Interviewer: A proline sits in a loop of the target, a Pristionchus glutathione transferase, where two helices of our 74-residue minibinder meet it.

The target sequence is MSLYKLTYFDMRGRAEVARQILHLAGVPFEDVRLSEEKWAGLKNKTPYGQLPILEFRGKVLAQSNAINRYLANEFGFVGKSAFDKAYIDSLADQFKDYLNKVEPALWVLLEYEKGDSAKVVKEIAIPERDKLFPILEKIAKAKSKNGGYFVGDSLTWVDLLIADTLTTLLGCMPGHLDGFPTVLNTVNNINAIPELKKWIKKRADSTY

The starting binder is GRRRPGETDEERHERLARHLRDAVRRWRNGGRKGQRAAKRQLLVLQVYYSPEDFAAVFRKDPDLRRRFLAILAA

A model of the two together, with the target as the first chain:
Amino acid sequence: MSLYKLTYFDMRGRAEVARQILHLAGVPFEDVRLSEEKWAGLKNKTPYGQLPILEFRGKVLAQSNAINRYLANEFGFVGKSAFDKAYIDSLADQFKDYLNKVEPALWVLLEYEKGDSAKVVKEIAIPERDKLFPILEKIAKAKSKNGGYFVGDSLTWVDLLIADTLTTLLGCMPGHLDGFPTVLNTVNNINAIPELKKWIKKRADSTY
Amino acid sequence: GRRRPGETDEERHERLARHLRDAVRRWRNGGRKGQRAAKRQLLVLQVYYSPEDFAAVFRKDPDLRRRFLAILAA
């Protein structure tokens, strides 16, 4: 019987980091995956009309990064100091801003919407990459001597967020990240952590 | 697209060749959905690599050129 219940669609999306935290912690949970039809019936009963939601001991938490932060704090995937926790939040917020701007291109590239793939790559994906990924590459280079995580010297939930996002980008835009080899190497090492690798191997296939 | 720092032309062309082989494999193995994805990936690669990069790869692997053109024509 699961103490945690995580509800999302049948995809990695905004629920995947929470799933990974719970798996890495060895915590069983109910992984609820709704169809669009069942979501339509539940939407008005959720805090913000959005998924994912996390249910725990009769309480409901919404917003994916709030869920990630809550679980990471419970299970030890946060920084050691208050400043490290704030830096994790800062980087995660920057990454969410990036994803919100790139998401229309991803909908075209993943066939959720019709559109011109070359156009969205040139006009959205490349400019937004060029705003963020040079900064990420600089961070990854500075951290490569100290365990190879984006914050501190141990795995945190923002590492999982960045690594999962790169899985989507690499799957739909081959060549997109070739100019950022240190970020790629850091993410490969994160995904190669034994328990995370086990999860990635067994999870349902998902383009997003 | 953007080059990796210190990368030679040969290293870049080998990386393009790997991307092209991955797309061909996806075309072959992926059913109708996989075939649409493979074709889309070939179109996206043309944004990141120059015609000269493709020419260099195809000079070394004419069979890959044939498969590339066949997928785009389908």
């Amino acid at each position: 019987m699961s103490l945690y219940k995580l509800t999302y669609f049948d995809m990695r999306g905004r629920a995947e980091v929470a799933r990974q935290i719970l798996h890495l912690a060895g915590v069983p949970f109910e992984d609820v995956r709704l169809s669009e039809e069942k979501w339509a019936g539940l939407k008005n009963k959720t805090p913000y009309g959005q998924l994912p939601i996390l249910e725990f001991r009769g309480k409901v938490l919404a917003q994916s990064n709030a869920i990630n932060r809550y679980l990471a704090n419970e299970f030890g995937f946060v920084g050691k100091s208050a400043f490290d926790k704030a830096y994790i939040d800062s980087l995660a917020d920057q990454f969410k801003d990036y994803l919100n701007k790139v998401e229309p291109a991803l909908w075209v590239l993943l066939e959720y919407e019709k559109g011109d793939s070359a156009k969205v790559v040139k006009e959205i994906a490349i400019p937004e990459r060029d705003k963020l990924f040079p900064i990420l590459e600089k961070i990854a280079k500075a951290k490569s001597k100290n365990g190879g995580y984006f914050v501190g010297d141990s795995l945190t939930w923002v590492d999982l967020l960045i690594a999962d996002t790169l899985t989507t980008l690499l799957g739909c835009m081959p060549g997109h990240l070739d100019g950022f080899p240190t970020v790629l190497n850091t993410v490969n090492n994160i995904n190669a952590i034994p328990e995370l690798k086990k999860w990635i191997k067994k999870r349902a296939d998902s383009t997003y | 697209g953007r080059r990796r720092p210190g990368e030679t032309d040969e290293e870049r062309h080998e990386r393009l060749a790997r991307h092209l082989r991955d797309a061909v494999r996806r075309w072959r193995n992926g059913g109708r959905k996989g075939q649409r994805a493979a074709k889309r990936q070939l179109l996206v690669l043309q944004v990141y690599y120059s015609p000269e990069d493709f020419a260099a790869v195809f000079r070394k692997d004419p069979d890959l050129r044939r498969r590339f053109l066949a997928i785009l024509a389908a």

What surrounds that proline?

Designer: Target Pro174 shares its loop with Met173 and acidic Asp178. Nearby lie a helical patch around Val121 and another acidic residue, Glu111. Every residue we name above 100 is the target's, and the rest are the binder's. All structures and effects come from comparing computed models, not from measurements.

Interviewer: With the starting binder as the reference, what does R40D do? Arg40, in helix 2, touches target Leu109 and Ser117 and forms a salt bridge with Glu111.

Designer: Predicted affinity falls. The mutant cannot be placed reliably, so its contacts are unknown, but aspartate probably turns attraction to Glu111 into repulsion.

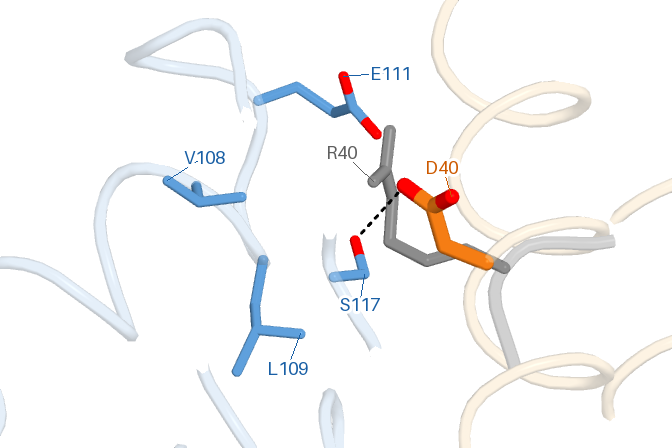
R40D with target Val108, Leu109, Glu111 and Ser117, showing the old side chain in gray, the new in orange and target residues in blue. Dashes in these pictures mark polar contacts in a single prediction; the discussion ignores those that don't recur across predictions.

Interviewer: A turn along the helix, Val44 rests against target Val121 and Met173. What about V44R?

Designer: Predicted affinity falls sharply, and no dependable arrangement of the complex emerges. A long, charged side chain presumably fits poorly where compact valine meets nonpolar surface.

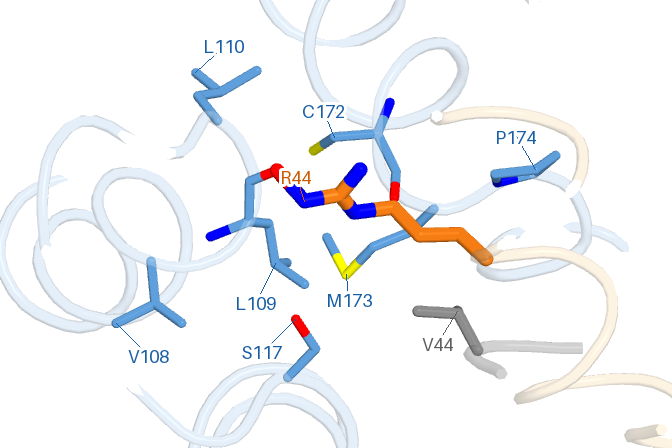
V44R with target residues including Leu109, Ser117, Met173 and Pro174.

Interviewer: Its neighbor Leu45 lies against target Pro174. How does L45N fare?

Designer: There is a large fall in predicted affinity, with the binder's placement uncertain. The proline ring offers a hydrocarbon surface, which leucine likely covers better than polar asparagine.

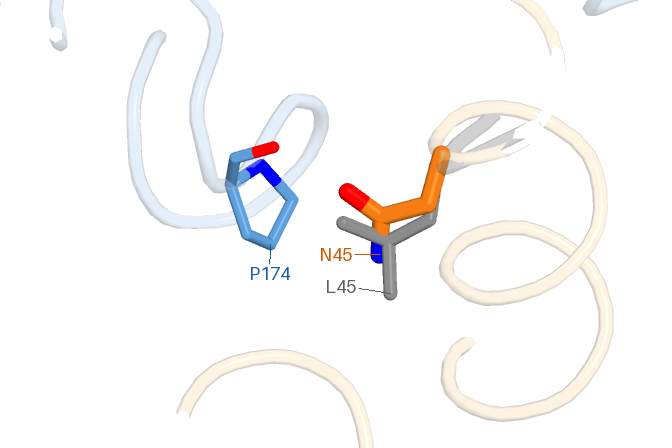
L45N beside target Pro174.

Interviewer: His19 reaches the same proline from helix 1. What happens with H19Y?

Designer: Predicted affinity rises, and this mutant becomes the reference. Tyr19 keeps the Pro174 contact, extends to Gly175 and Asp178, and hydrogen-bonds to that aspartate. Its ring seems to cover the loop while carrying a hydroxyl within reach of the acid.

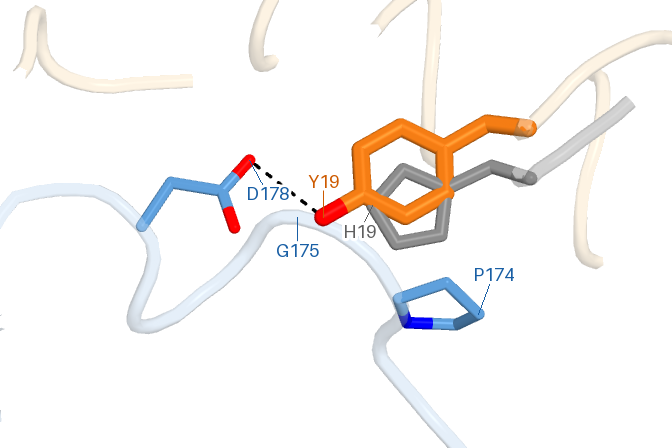
H19Y with target Pro174, Gly175 and Asp178.

Interviewer: In the binder's opening loop, Arg2 pairs with target Asp130 and touches Phe180, but sits near the like charge of Arg129. And R2Y?

Designer: Predicted affinity holds about level, so the reference stays. Tyr2 hydrogen-bonds to Arg129 and Asp130 and still meets Phe180. Those bonds and the relief from repulsion may offset the lost salt bridge.

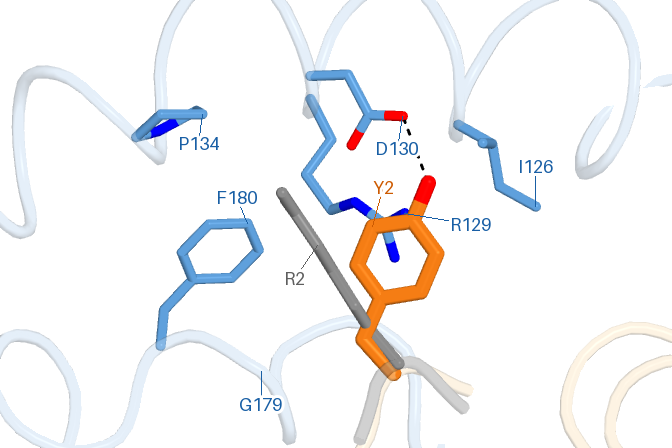
R2Y with target residues including Arg129, Asp130 and Phe180.

Interviewer: Leu43, in helix 2, only grazes target Ala118. What follows from L43P?

Designer: Predicted affinity falls. Pro43 grazes Ala118 too, but binder Arg40 loses its contact with Ser117. Proline lacks the backbone hydrogen that helical bonding needs, so it may distort the helix that presents the contacting residues.

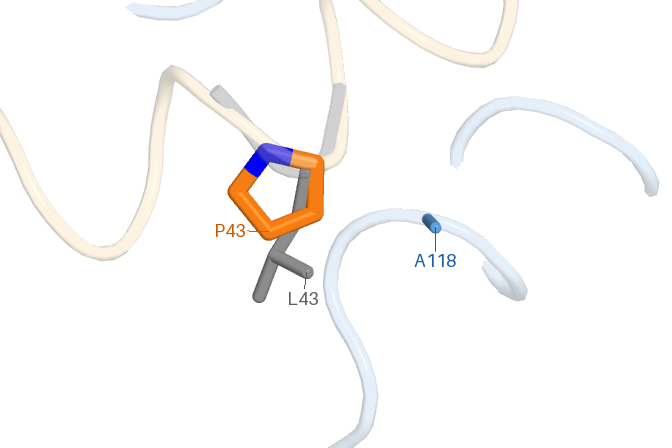
L43P near target Ala118.

Interviewer: Back in the opening loop, Arg4 makes a salt bridge with target Asp178 and hydrogen-bonds to its backbone. What does R4N do?

Designer: Predicted affinity rises greatly, and the substitution joins H19Y in the reference. Asn4 bonds to the backbone of Gly179 and rests against Pro181. The shorter side chain may suit this stretch better, while binder Arg15, Tyr19 and Tyr49 already attend to Asp178.

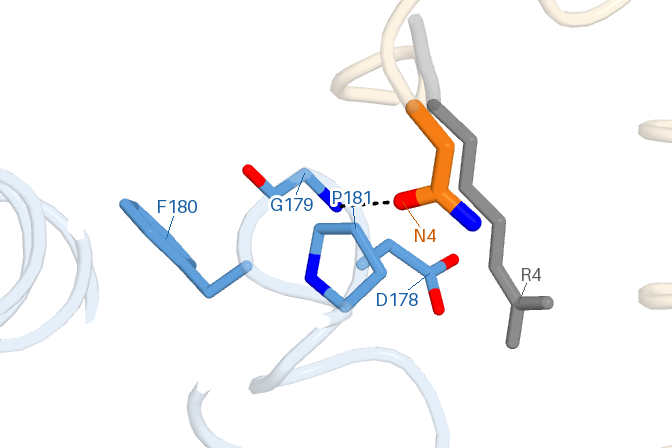
R4N with target Asp178, Gly179, Phe180 and Pro181.

Interviewer: Arg36, in helix 2, has a salt bridge to target Glu111. How does R36Y compare?

Designer: It brings a fall in predicted affinity. Tyr36 still touches Glu111 but cannot pair with its charge, which suggests that contact alone is not enough here.

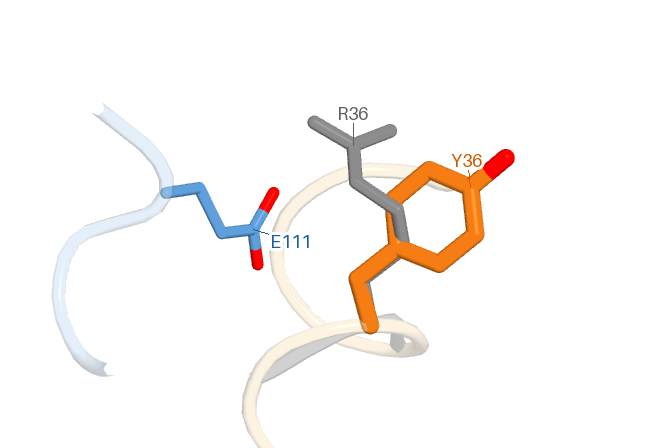
R36Y beside target Glu111.

Interviewer: What about R2T, which removes the arginine lying along target Gly179 and Phe180 and pairing with Asp130?

Designer: Predicted affinity hardly moves, and Arg2 stays. Thr2 sits against Gly179, and their backbones share a hydrogen bond. The salt bridge may be worth little with Arg129 so close.

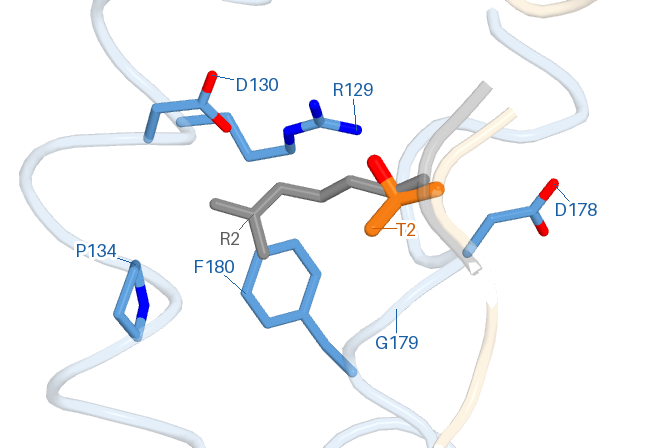
R2T with target residues including Asp130, Gly179 and Phe180.

Interviewer: Tyr19 covers target Pro174 and Gly175 and bonds to Asp178. Where does Y19L leave things?

Designer: Predicted affinity falls. Leu19 retains only the Pro174 contact, much like the original histidine. Both comparisons point to tyrosine's reach and hydrogen bond as its likely advantage.

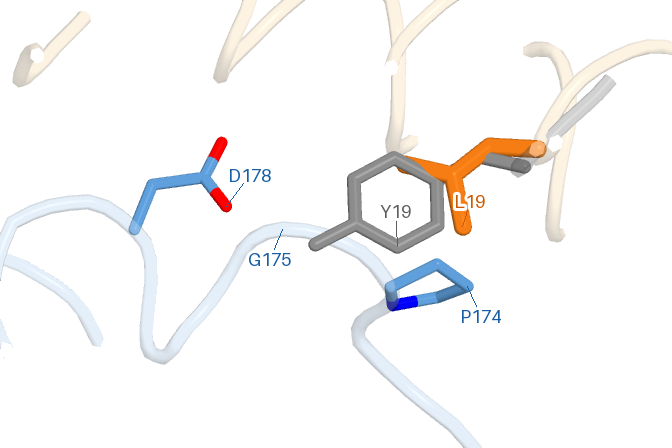
Y19L with target Pro174, Gly175 and Asp178.

Interviewer: Val47, in helix 2, nestles against target Ala118, Val121 and Lys122. What is the effect of V47R?

Designer: Predicted affinity falls steeply. Arg47 still meets Ala118 and Val121 and even bonds to the Ala118 backbone, but the Lys122 contact is gone. A bulky positive group near that lysine probably costs more than the hydrogen bond returns.

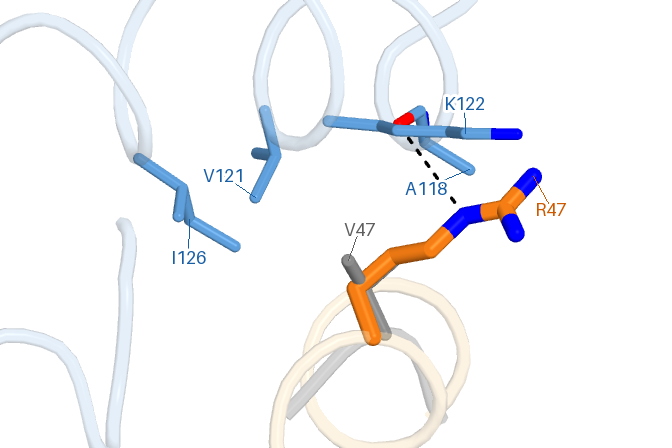
V47R with target Ala118, Val121, Lys122 and Ile126.

Interviewer: Take R2T together with Y49P. Arg2 pairs with target Asp130, while Tyr49, in the loop after helix 2, hydrogen-bonds to Asp178.

Designer: For this pair, predicted affinity falls. Thr2 only brushes Asp178 and Gly179, Pro49 makes no lasting contact, and binder Tyr48 loses touch with Pro174, although Val44 gains Ser117. Since R2T alone changes little, Y49P is the likelier cause, through the lost bond or a constrained backbone.

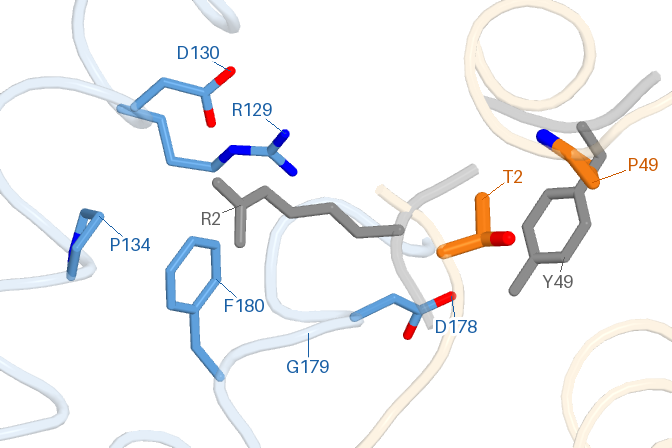
R2T and Y49P with target residues including Asp130, Asp178 and Gly179.

Interviewer: And R2K with Y48F? Arg2 has its Asp130 salt bridge. Tyr48, in helix 2, spans target Val121, Ile126, Pro174, Gly175 and His176, hydrogen-bonding to the histidine.

Designer: Predicted affinity is essentially unchanged, and neither substitution is kept. Lys2 touches Phe180 and remains near Arg129, without the salt bridge. Phe48 loses the hydrogen bond but preserves the packing and adds Met173, so the ring appears to matter more than the hydroxyl.

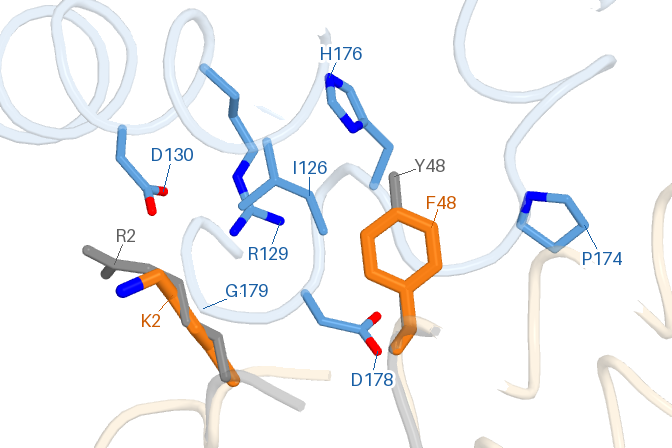
Y48F and R2K with target residues including Ile126, Arg129, Pro174 and His176.

Interviewer: Arg3, in the opening loop, skims target Gly179, and Leu43 skims Ala118. What comes of R3H with L43I?

Designer: Predicted affinity rises, and both enter the reference. His3 and Ile43 make the same marginal contacts, so the interface offers no clear explanation, and neither substitution can be credited separately.

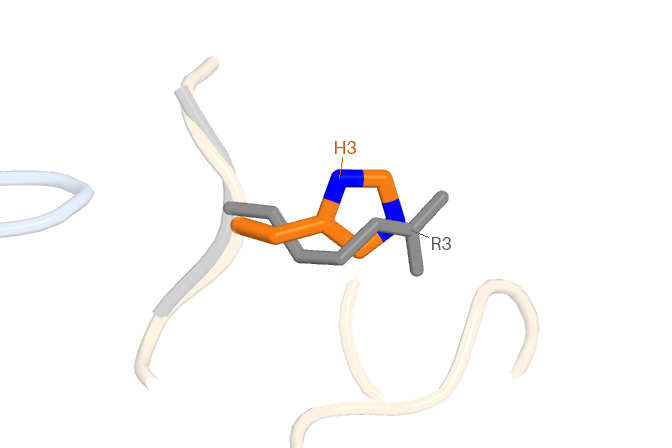
R3H, with no target residue near enough to be drawn.

Interviewer: How about R2H with V44A? Arg2 meets target Asp130, Gly179 and Phe180, and Val44 lies against Val121 and Met173.

Designer: Predicted affinity falls a long way. His2 only brushes Asp178 and Gly179, and Ala44 keeps Met173 but loses Val121. Binder Gln41 and Ile43 gain packing, while Arg36, Arg40 and Tyr48 lose some. Given the tolerance at position 2, I suspect alanine leaves a gap, but the pair does not isolate that.

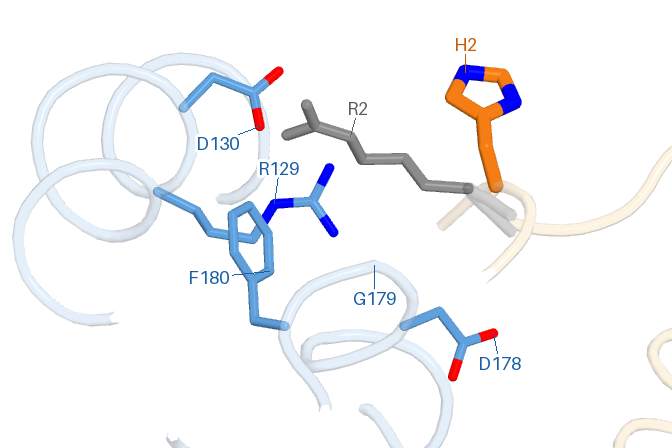
R2H with target residues including Asp130, Asp178 and Gly179.

Interviewer: Tyr48 links target Val121 and Ile126 with the loop from Met173 to His176. What does Y48N do?

Designer: Predicted affinity falls. Asn48 makes only glancing contact with Ile126, Arg129 and Pro174. Elsewhere, binder Ile43 settles against Ala118 and Val44 against Pro174, while Arg40 loses Ser117. Unlike phenylalanine, asparagine seems too small and polar to cover this surface.

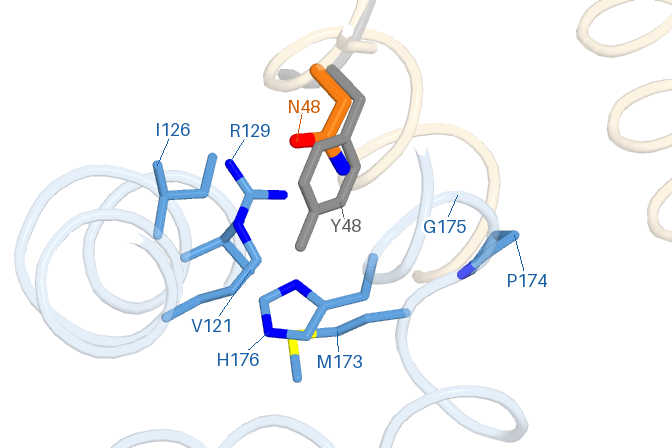
Y48N with target residues including Val121, Ile126, Pro174 and His176.

Interviewer: Arg15, in helix 1, forms a salt bridge with target Asp178, and Tyr49 hydrogen-bonds to it. What happens with R15M plus Y49F?

Designer: The fall in predicted affinity is large. Met15 still touches Asp178 and Phe49 scarcely does, with both polar bonds gone. The binder's opening loop also loses links from Arg2 to Asp130, Asn4 to Gly179 and Pro5 to Pro181. Asp178 probably needs polar partners, though each substitution's share is unknown.

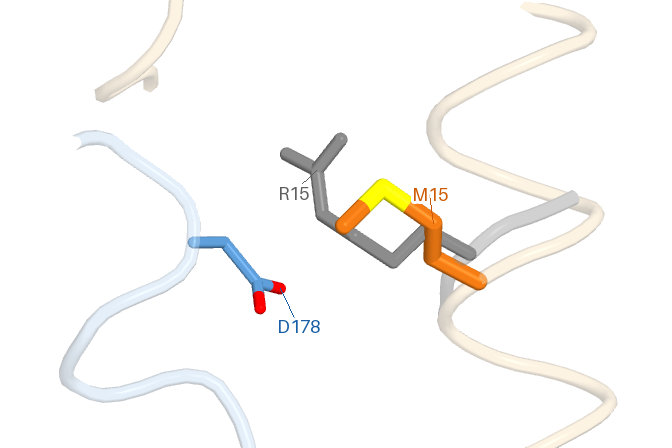
R15M beside target Asp178.

Interviewer: What about R2K alone, replacing the arginine that pairs with target Asp130 and lies along Gly179 and Phe180?

Designer: Predicted affinity stays about the same, and the reference keeps arginine. Lys2 holds the salt bridge, still near Arg129, but gives up the packing, while the backbone of binder Gly1 gains a hydrogen bond to Asp178. The position again looks tolerant.

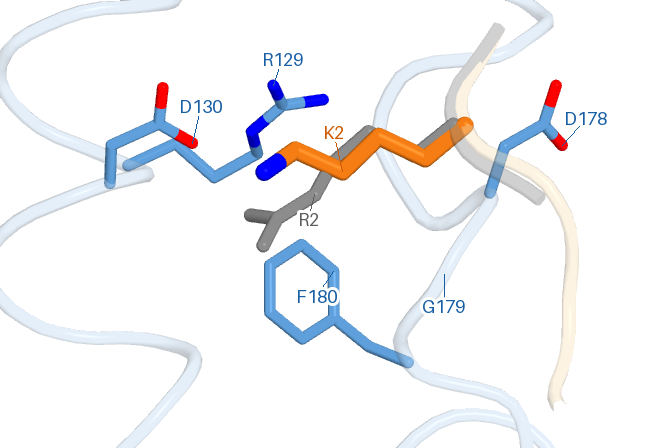
R2K with target residues including Arg129, Asp130 and Asp178.

Interviewer: Which design comes out best overall?

Designer: The one carrying R3H, R4N, H19Y and L43I, whose predicted affinity is far above that of the start.

Its sequence is GRHNPGETDEERHERLARYLRDAVRRWRNGGRKGQRAAKRQLIVLQVYYSPEDFAAVFRKDPDLRRRFLAILAA

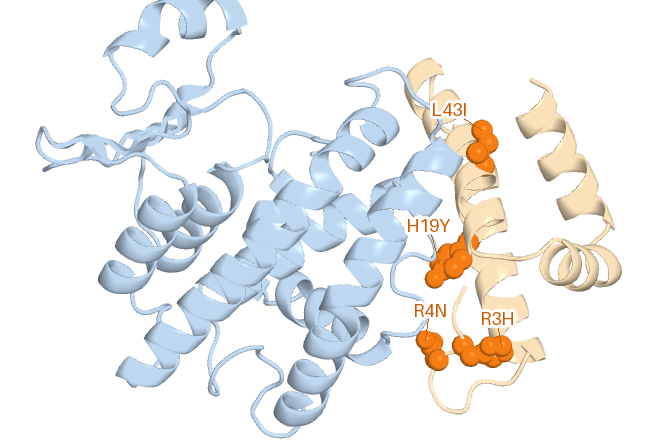
The whole final complex, with the target in pale blue, the binder in pale orange and side chains that differ from the start as orange spheres.

Interviewer: So what does this target want from a binder?

Designer: The predictions favor a nonpolar center against target Val121, Met173, Pro174 and their neighbors: valines at binder positions 44 and 47, leucine at 45 and an aromatic ring at 48. Around it they favor matched polar partners, with Arg36 and Arg40 facing Glu111, and Arg15, Tyr19 and Tyr49 facing Asp178. Position 4 does better with a short asparagine bonding to the Gly179 backbone than with arginine, while position 2 accepts several side chains.

They disfavor arginine or small polar residues in the center, stripping Glu111 of a positive partner, and replacing the polar side chains around Asp178 with nonpolar ones. Proline in or just after helix 2 also looks best avoided, even at a position that hardly meets the target.